A nanobody against Chitinophaga ThiS, substitution by substitution

The surface that the nanobody covered on ThiS, a thiamine biosynthesis protein from Chitinophaga, ran from the N-terminal strands through a loop, along a short helix and into the loop beyond. It offered aromatic and aliphatic side chains to pack against, mixed with polar side chains and exposed backbone that could form hydrogen bonds.

Target sequence: MEIHVNNKLYAVEQGATLATLLQFIQIPSTKGIAIAVNDQVIPKRSWDNVSLSPSDQVTIIRATQGG

Starting nanobody, a VHH of 126 residues: QVQLVESGGGLVQAGGSLRLSCAASGNISSGYNVGWYRQTPGSQRELVATIQRSKGYDAGNTNYVDSVKGRFTISGDNAKNTVYLQMSSLKPEDTAVYYCNLNTMSASSGRVYAYWGQGTQVTVSS

Modelled complex:
């Protein structure tokens, strides 16, 4: 299935959650980030339990941190 | 089982260029993401760049850490199952062992499986 992350298209599998999505796309740290799905903020405690659907719009916002 | 082999490292003067390759072999399912990481002694591996690889599409979604933006370019060749890191304007602080990482997602569970290469040394002299 296809979803959007920060307006970029990603192919993921059925059963993907916010937590497995972050691991899959190589997000290096969850510290200082907030995530919204379809403009609804999802608290970090729920990321393991939020399943993604086709065409979901995922927005990741992070505090600025240099590499 | 997926195996990754990095190559293209070496010694280069500051301002120079290198191209790293990450060749993947074994059973690779459709859709995976590749990251280049680097590590110096006594530090954790840090992400450098990522690229999304899709079966039948070179989607090309790429991301870079700020310290390498404008200097490094990640790209892929689906026919060879190979991902490249083109490094330009190299600086001594880019000296590290560079690793590639490949993440797949299970179609039955959505779980992520990660594979790592052995690393290739990049040394940038002043």
């Amino acid at each position: 299935m296809e979803i959007h992350v920060n307006n970029k298209l990603y192919a993921v599998e059925q059963g993907a959650t916010l937590a497995t999505l972050l691991q899959f796309i190589q997000i290096p740290s969850t510290k200082g980030i907030a995530i919204a799905v379809n403009d609804q903020v999802i608290p970090k405690r729920s990321w393991d339990n939020v399943s993604l659907s086709p065409s979901d719009q995922v927005t990741i916002i992070r505090a600025t941190q240099g590499g | 089982q997926v195996q990754l082999v990095e190559s293209g490292g070496g010694l280069v003067q500051a301002g120079g260029s290198l191209r790293l390759s990450c060749a993947a072999s074994g059973n690779i399912s459709s859709g995976y993401n590749v990251g280049w990481y680097r590590q110096t002694p006594g530090s954790q591996r840090e992400l450098v760049a990522t690229i999304q690889r899709s079966k039948g599409y070179d989607a090309g979604n790429t991301n870079y850490v700020d310290s390498v933006k404008g200097r490094f370019t990640i790209s892929g060749d689906n026919a060879k199952n190979t991902v490249y890191l083109q490094m330009s304007s190299l600086k001594p602080e880019d000296t590290a062992v560079y690793y590639c990482n490949l993440n797949t997602m299970s179609a039955s569970s959505g779980r992520v499986y990660a594979y790592w290469g052995q690393g290739t040394q990049v040394t940038v002299s002043s």

The structures and binding changes described here were all computed, with nothing measured at the bench. Residues are numbered sequentially along each chain, without an antibody scheme. Every substitution was in the binder, and each candidate was built from and compared with the working design, the best one up to that point.

In the starting model, the binder's CDR3 lay over the helix and the loop before it. Its M105 packed against target V12, E13, A16, T20 and F24, and its V112 against target T20, Q23 and F24. Just past the helix, target Q26 was hydrogen bonded by binder N33, Y37 and N101, while binder L47 rested on target P28. Along the strand, binder Q52 and N61 bonded to the backbone of target L9 and leaned on target Y10.

The first candidate, N33I + V112A, was predicted to bind more weakly than the starting design. Binder N33 had packed on target F24 and bonded to its backbone, and binder V112 had sat against the helix. Isoleucine cannot make that side-chain hydrogen bond, and alanine offers less packing surface than valine, so either could have been responsible. The candidate could not be placed reliably on the target, and the starting design was retained.

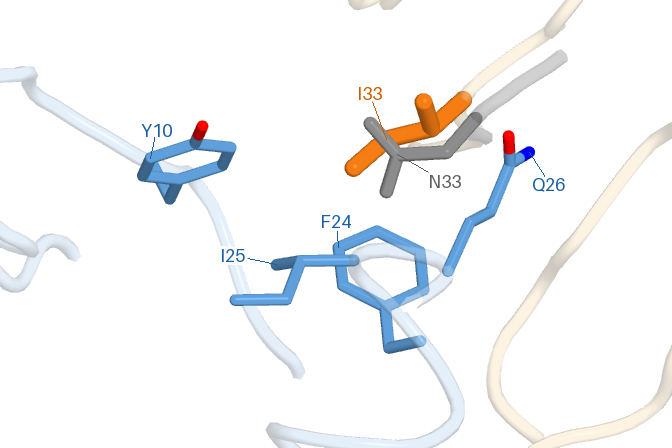
Binder N33I near target Y10, F24, I25 and Q26, with the old side chain in gray, the new one in orange and target residues in blue. These views use one predicted model apiece and draw its polar contacts as dashes; the discussion ignores those that don't recur across predictions.

Once G31N was introduced, the predicted interaction strengthened. The glycine in CDR1 had only grazed target F24, whereas the asparagine packed on target A11 and hydrogen bonded to target E13. The neighbours adjusted too. Binder N33 gave up its bond to the backbone of target F24 but gained packing on I25 and a side-chain bond to Q26, and binder Q52 reached the backbone of target A11. The gain plausibly came from a small polar side chain engaging the end of the strand, together with this resettling. G31N was carried forward.

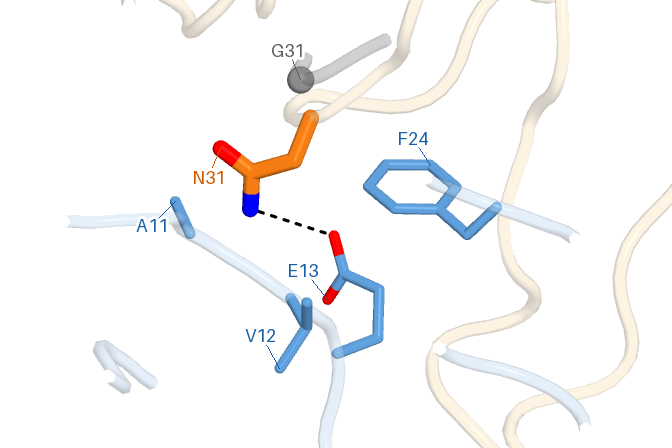
Binder G31N with target A11, V12, E13 and F24.

According to the model, Y32D + G110S probably lowered affinity a great deal. Binder Y32 had made only glancing contact with target F24, while the backbone of binder G110 had bonded to target T20. No dependable pose emerged for the candidate. A carboxylate may have been unwelcome near the phenylalanine, or CDR3 may have needed the backbone freedom of glycine, but the two effects could not be separated. Neither substitution was kept.

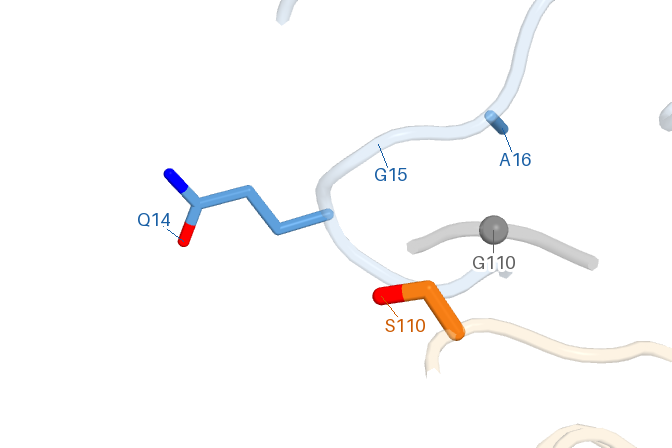
Binder G110S, laid onto the earlier design's pose, with target Q14, G15 and A16.

Introducing S109Y into CDR3 lowered the predicted affinity. The serine had skimmed target Q14 and G15, and the much larger tyrosine merely extended that faint contact to A16. The ring found nothing substantial to pack against, though the contacts did not explain why it should do harm. The serine stayed.

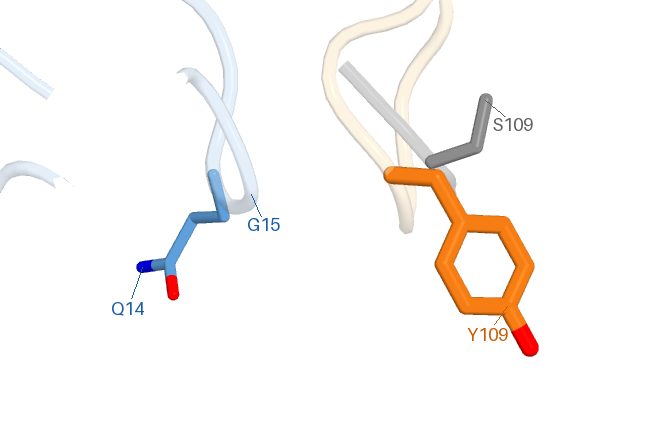
Binder S109Y with target Q14 and G15.

The computed binding call for N103R was a gain. Like the asparagine before it, this CDR3 arginine bonded to the backbone of target Q23 and packed on F24 and Q26, and it added a hydrogen bond to Q26. Binder N101 now held target Q26 through its backbone and lost its side-chain bond, and binder N31 slipped off target A11. The C-terminal end of a helix exposes carbonyl oxygens and tends to favor positive charge, which may be why a long cationic donor suited this spot. N103R joined G31N in the working design.

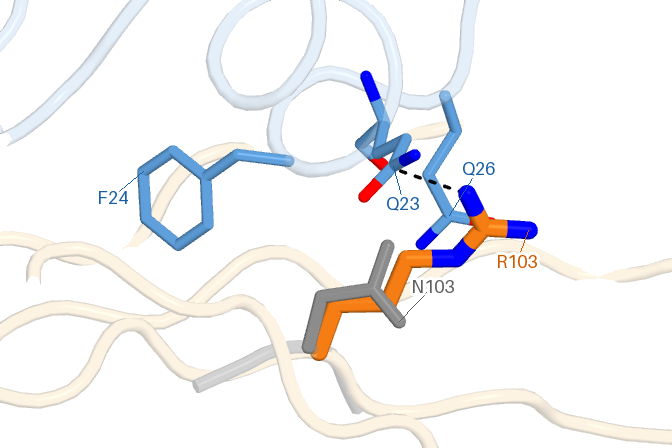
Binder N103R with target Q23, F24 and Q26.

With S109D engineered in, the nanobody was predicted to be an essentially unchanged partner. The aspartate only brushed target G15. Elsewhere, binder A107 gained packing on target E13 and binder Y57 lost it on target L9. A small side chain at the rim could apparently carry a charge at little cost, perhaps because it remained in solvent. The substitution was not adopted.

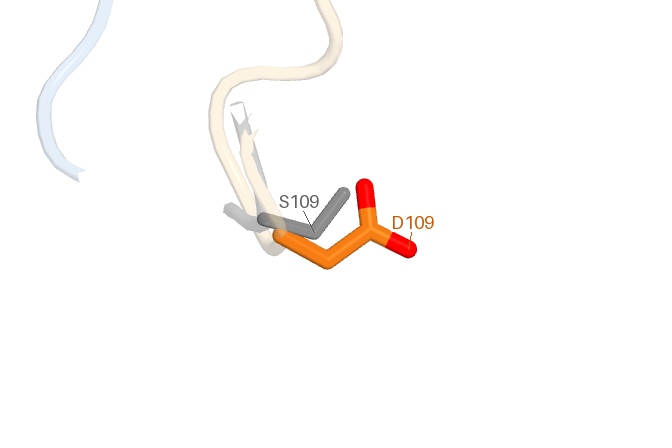
Binder S109D, with no target residue close enough to be drawn.

The candidate carrying Y57H was predicted to bind about as strongly as the working design. By this stage the CDR2 tyrosine lay across target E2, L9 and A11 and bonded to the backbone of A11, yet the histidine kept no consistent contact at all. The contacts did not account for so neutral a result, and the tyrosine may have contributed less than its footprint suggested. The working design kept Y57.

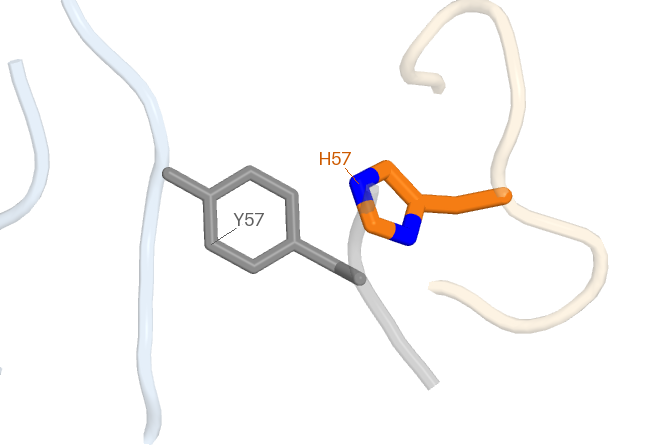
Binder Y57H, with the old binder laid onto the new pose and no target residue near enough to be drawn.

Once V112Q was introduced, the modelled interaction weakened sharply. The valine had nestled against target T20, Q23 and F24, and with glutamine there the binder had no well-defined position on the target. A compact nonpolar side chain probably fitted this face of the helix, where a longer amide would need both room and hydrogen-bond partners. This made V112A a reasonable suspect in the first candidate, without proving it. The valine was retained.

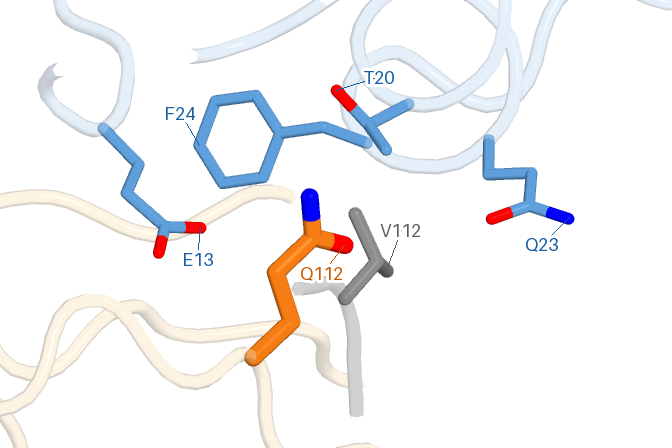
Binder V112Q with target E13, T20, Q23 and F24.

By the model's account, G35L probably cut affinity severely. This CDR1 glycine had scarcely touched target Q26, and the leucine version yielded no trustworthy pose. A glycine with little contact can still matter for the space it leaves. Here a leucine may have crowded the site where binder N33, Y37, N101 and R103 received target Q26. The candidate was set aside.

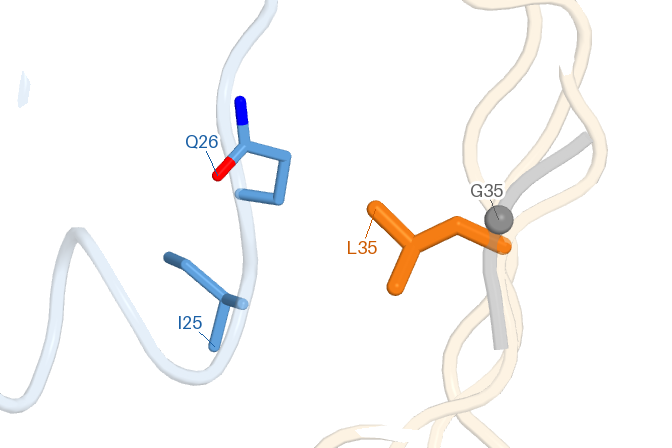
Binder G35L with target I25 and Q26.

Introducing N33L + V112R greatly reduced the predicted affinity. Binder N33 had been packing on target F24 and I25 and bonding to Q26 through both side chain and backbone, while binder V112 covered the helix. Leucine removed the amide, and arginine put a long charged group where valine had fitted. The complex was too uncertain to read new contacts from. The result agreed with the sensitivity of position 112 seen with V112Q, but the share due to N33L was unknown, and both were dropped.

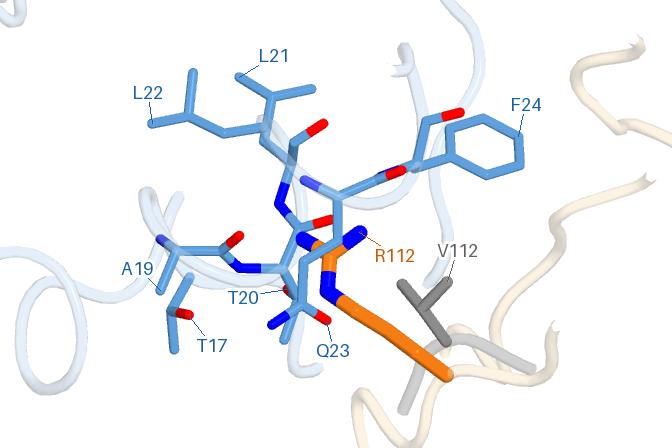
Binder V112R, laid onto the earlier design's pose, with target residues including T20, Q23 and F24.

The computed call for T50L + Y57M, both in CDR2, was a large loss. Binder T50 had lightly touched target I25 and Q26, and binder Y57 had covered target E2, L9 and A11. The candidate settled into no convincing pose. Since histidine had been tolerated at 57, crowding by leucine near target Q26 was a tempting explanation, although methionine is a different side chain and neither substitution was tested alone. The working design stood.

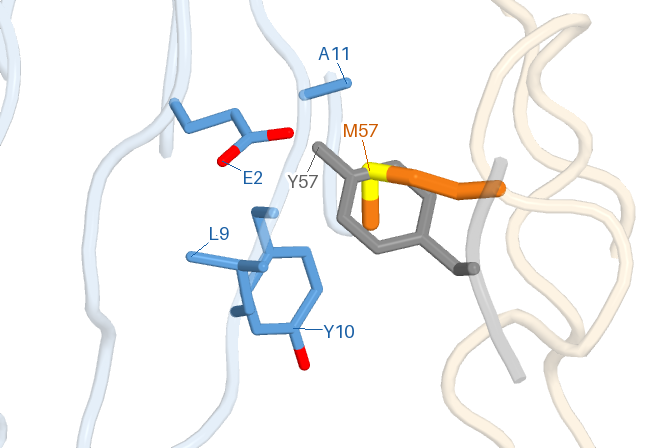
Binder Y57M with target E2, L9, Y10 and A11.

With R103D + A107N built into CDR3, the nanobody was expected to be a far looser partner. The arginine had bonded to target Q26 and the backbone of Q23, whereas the alanine had only skirted target E13 and Q14. No reliable arrangement replaced those contacts. Aspartate is short, negative and unable to donate hydrogen bonds to the carbonyls at the helix end, which would explain a loss, but A107N may also have contributed. Neither went forward.

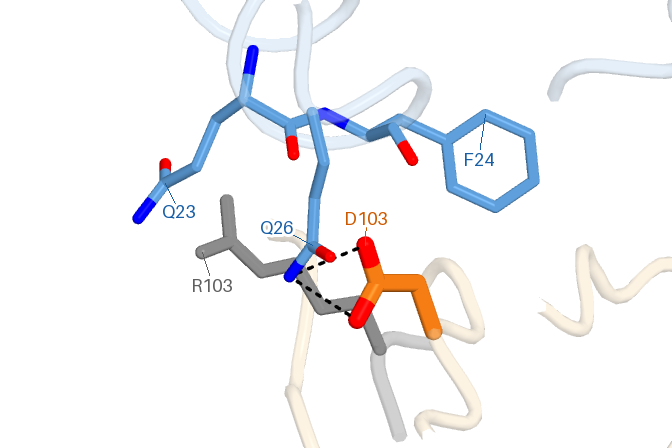
Binder R103D with target Q23, F24 and Q26.

The G35L + T104I candidate was predicted to bind far more weakly than the working design. Binder G35 and T104 had made only marginal contact, with target Q26 and F24 respectively, and the new binder could not be positioned with confidence. G35L had already caused a large loss alone, so all that could be said of T104I in CDR3 was that it did not rescue it. The pair was discarded.

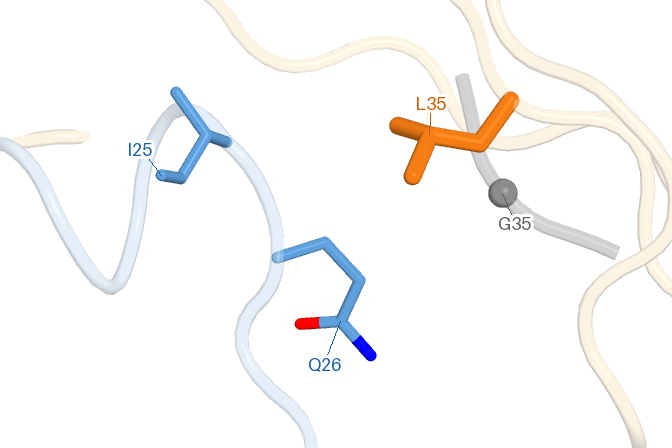
Binder G35L, from G35L + T104I, with target I25 and Q26.

Once T50I + G110K was introduced, the computed interaction became much weaker. Binder T50 had sat just within reach of target I25 and Q26, and binder G110 by now lay loosely against target Q14, G15, A16 and T20. The candidate's pose was unresolved. Both positions had now featured twice in large losses, each time with a bigger side chain, which hinted at limited room. Each had always been changed alongside another residue, however, so the cause remained open. Both original residues stayed.

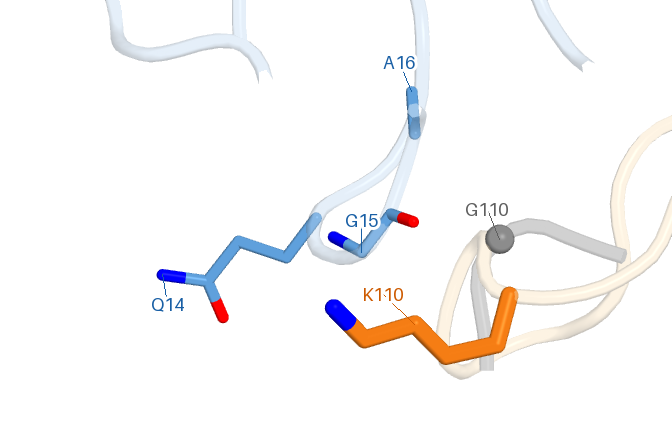
Binder G110K, laid onto the earlier design's pose, with target Q14, G15 and A16.

According to the model, Q52F + S109T probably boosted affinity. In the working design, Q52 in CDR2 had been packing on target Y10 and F24 without its earlier backbone hydrogen bonds. Phenylalanine kept both aromatic neighbours and added target A11, while the threonine at 109 grazed target Q14 and G15 just as serine had. Binder N31 and A107 regained packing on target A11 and E13 respectively, and binder R103 lost its hydrogen bond to target Q26. An aromatic ring against that aromatic patch was a plausible source of the gain, but no candidate separated it from S109T. Both were carried forward.

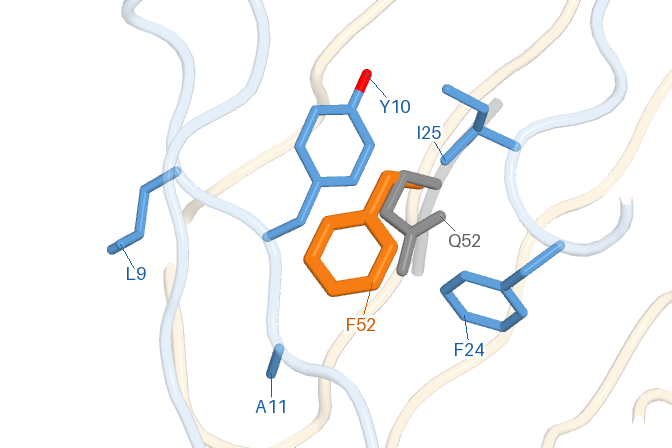
Binder Q52F with target L9, Y10, A11, F24 and I25.

Introducing V34E + A107Q lowered the predicted affinity steeply. Local contacts hardly changed, with binder residue 34 still just brushing target Q26 and binder residue 107 still packing on target E13. Around target Q26, binder T50 gained packing and R103 recovered its hydrogen bond, while N101 lost its backbone bond. These shifts did not explain so large a drop. The side chain at 34 probably points into the nanobody's core, where a charge would be costly, but that was conjecture and A107Q could not be cleared. Neither was kept.

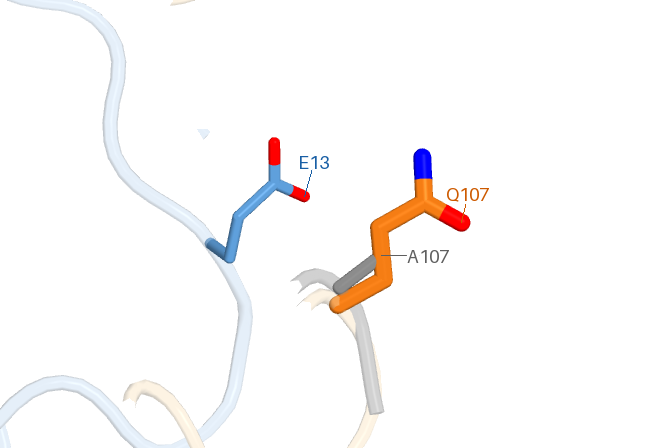
Binder A107Q with target E13.

The best design overall therefore carried G31N + Q52F + N103R + S109T. It was predicted to bind far better than the starting nanobody, although confidence in its modelled interface was only moderate.

Final sequence: QVQLVESGGGLVQAGGSLRLSCAASGNISSNYNVGWYRQTPGSQRELVATIFRSKGYDAGNTNYVDSVKGRFTISGDNAKNTVYLQMSSLKPEDTAVYYCNLRTMSASTGRVYAYWGQGTQVTVSS

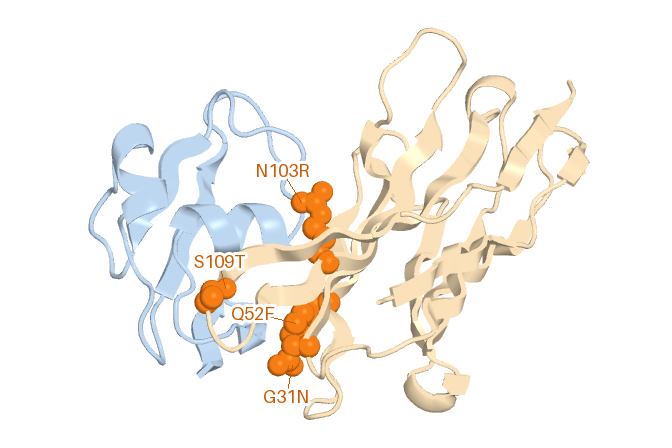
The whole final complex, with the target in pale blue, the binder in pale orange and the side chains that differ from the start as orange spheres.

For this target, the predictions favored nonpolar packing around F24 with hydrogen bonds on either side. Binder M105, which was never varied, and a compact valine at 112 covered the helix, and phenylalanine at 52, adopted together with threonine at 109, spanned target Y10 and F24. Target Q26 was held by polar groups from binder N33, Y37 and N101, and the adjacent helix end favored a long, positive donor at binder position 103. On the strand side, asparagine was preferred to glycine at binder position 31, and binder N61 bonded to the target backbone. Binder position 57 tolerated histidine, and 109 accepted small polar or acidic residues.

The predictions argued most directly against glutamine at binder position 112, leucine in place of the glycine at 35 and, less strongly, tyrosine at 109. On the weaker evidence of paired substitutions, they also favored keeping the amide at 33, threonine at 50, alanine at 107 and glycine at 110, and keeping acidic side chains out of positions 32, 34 and 103.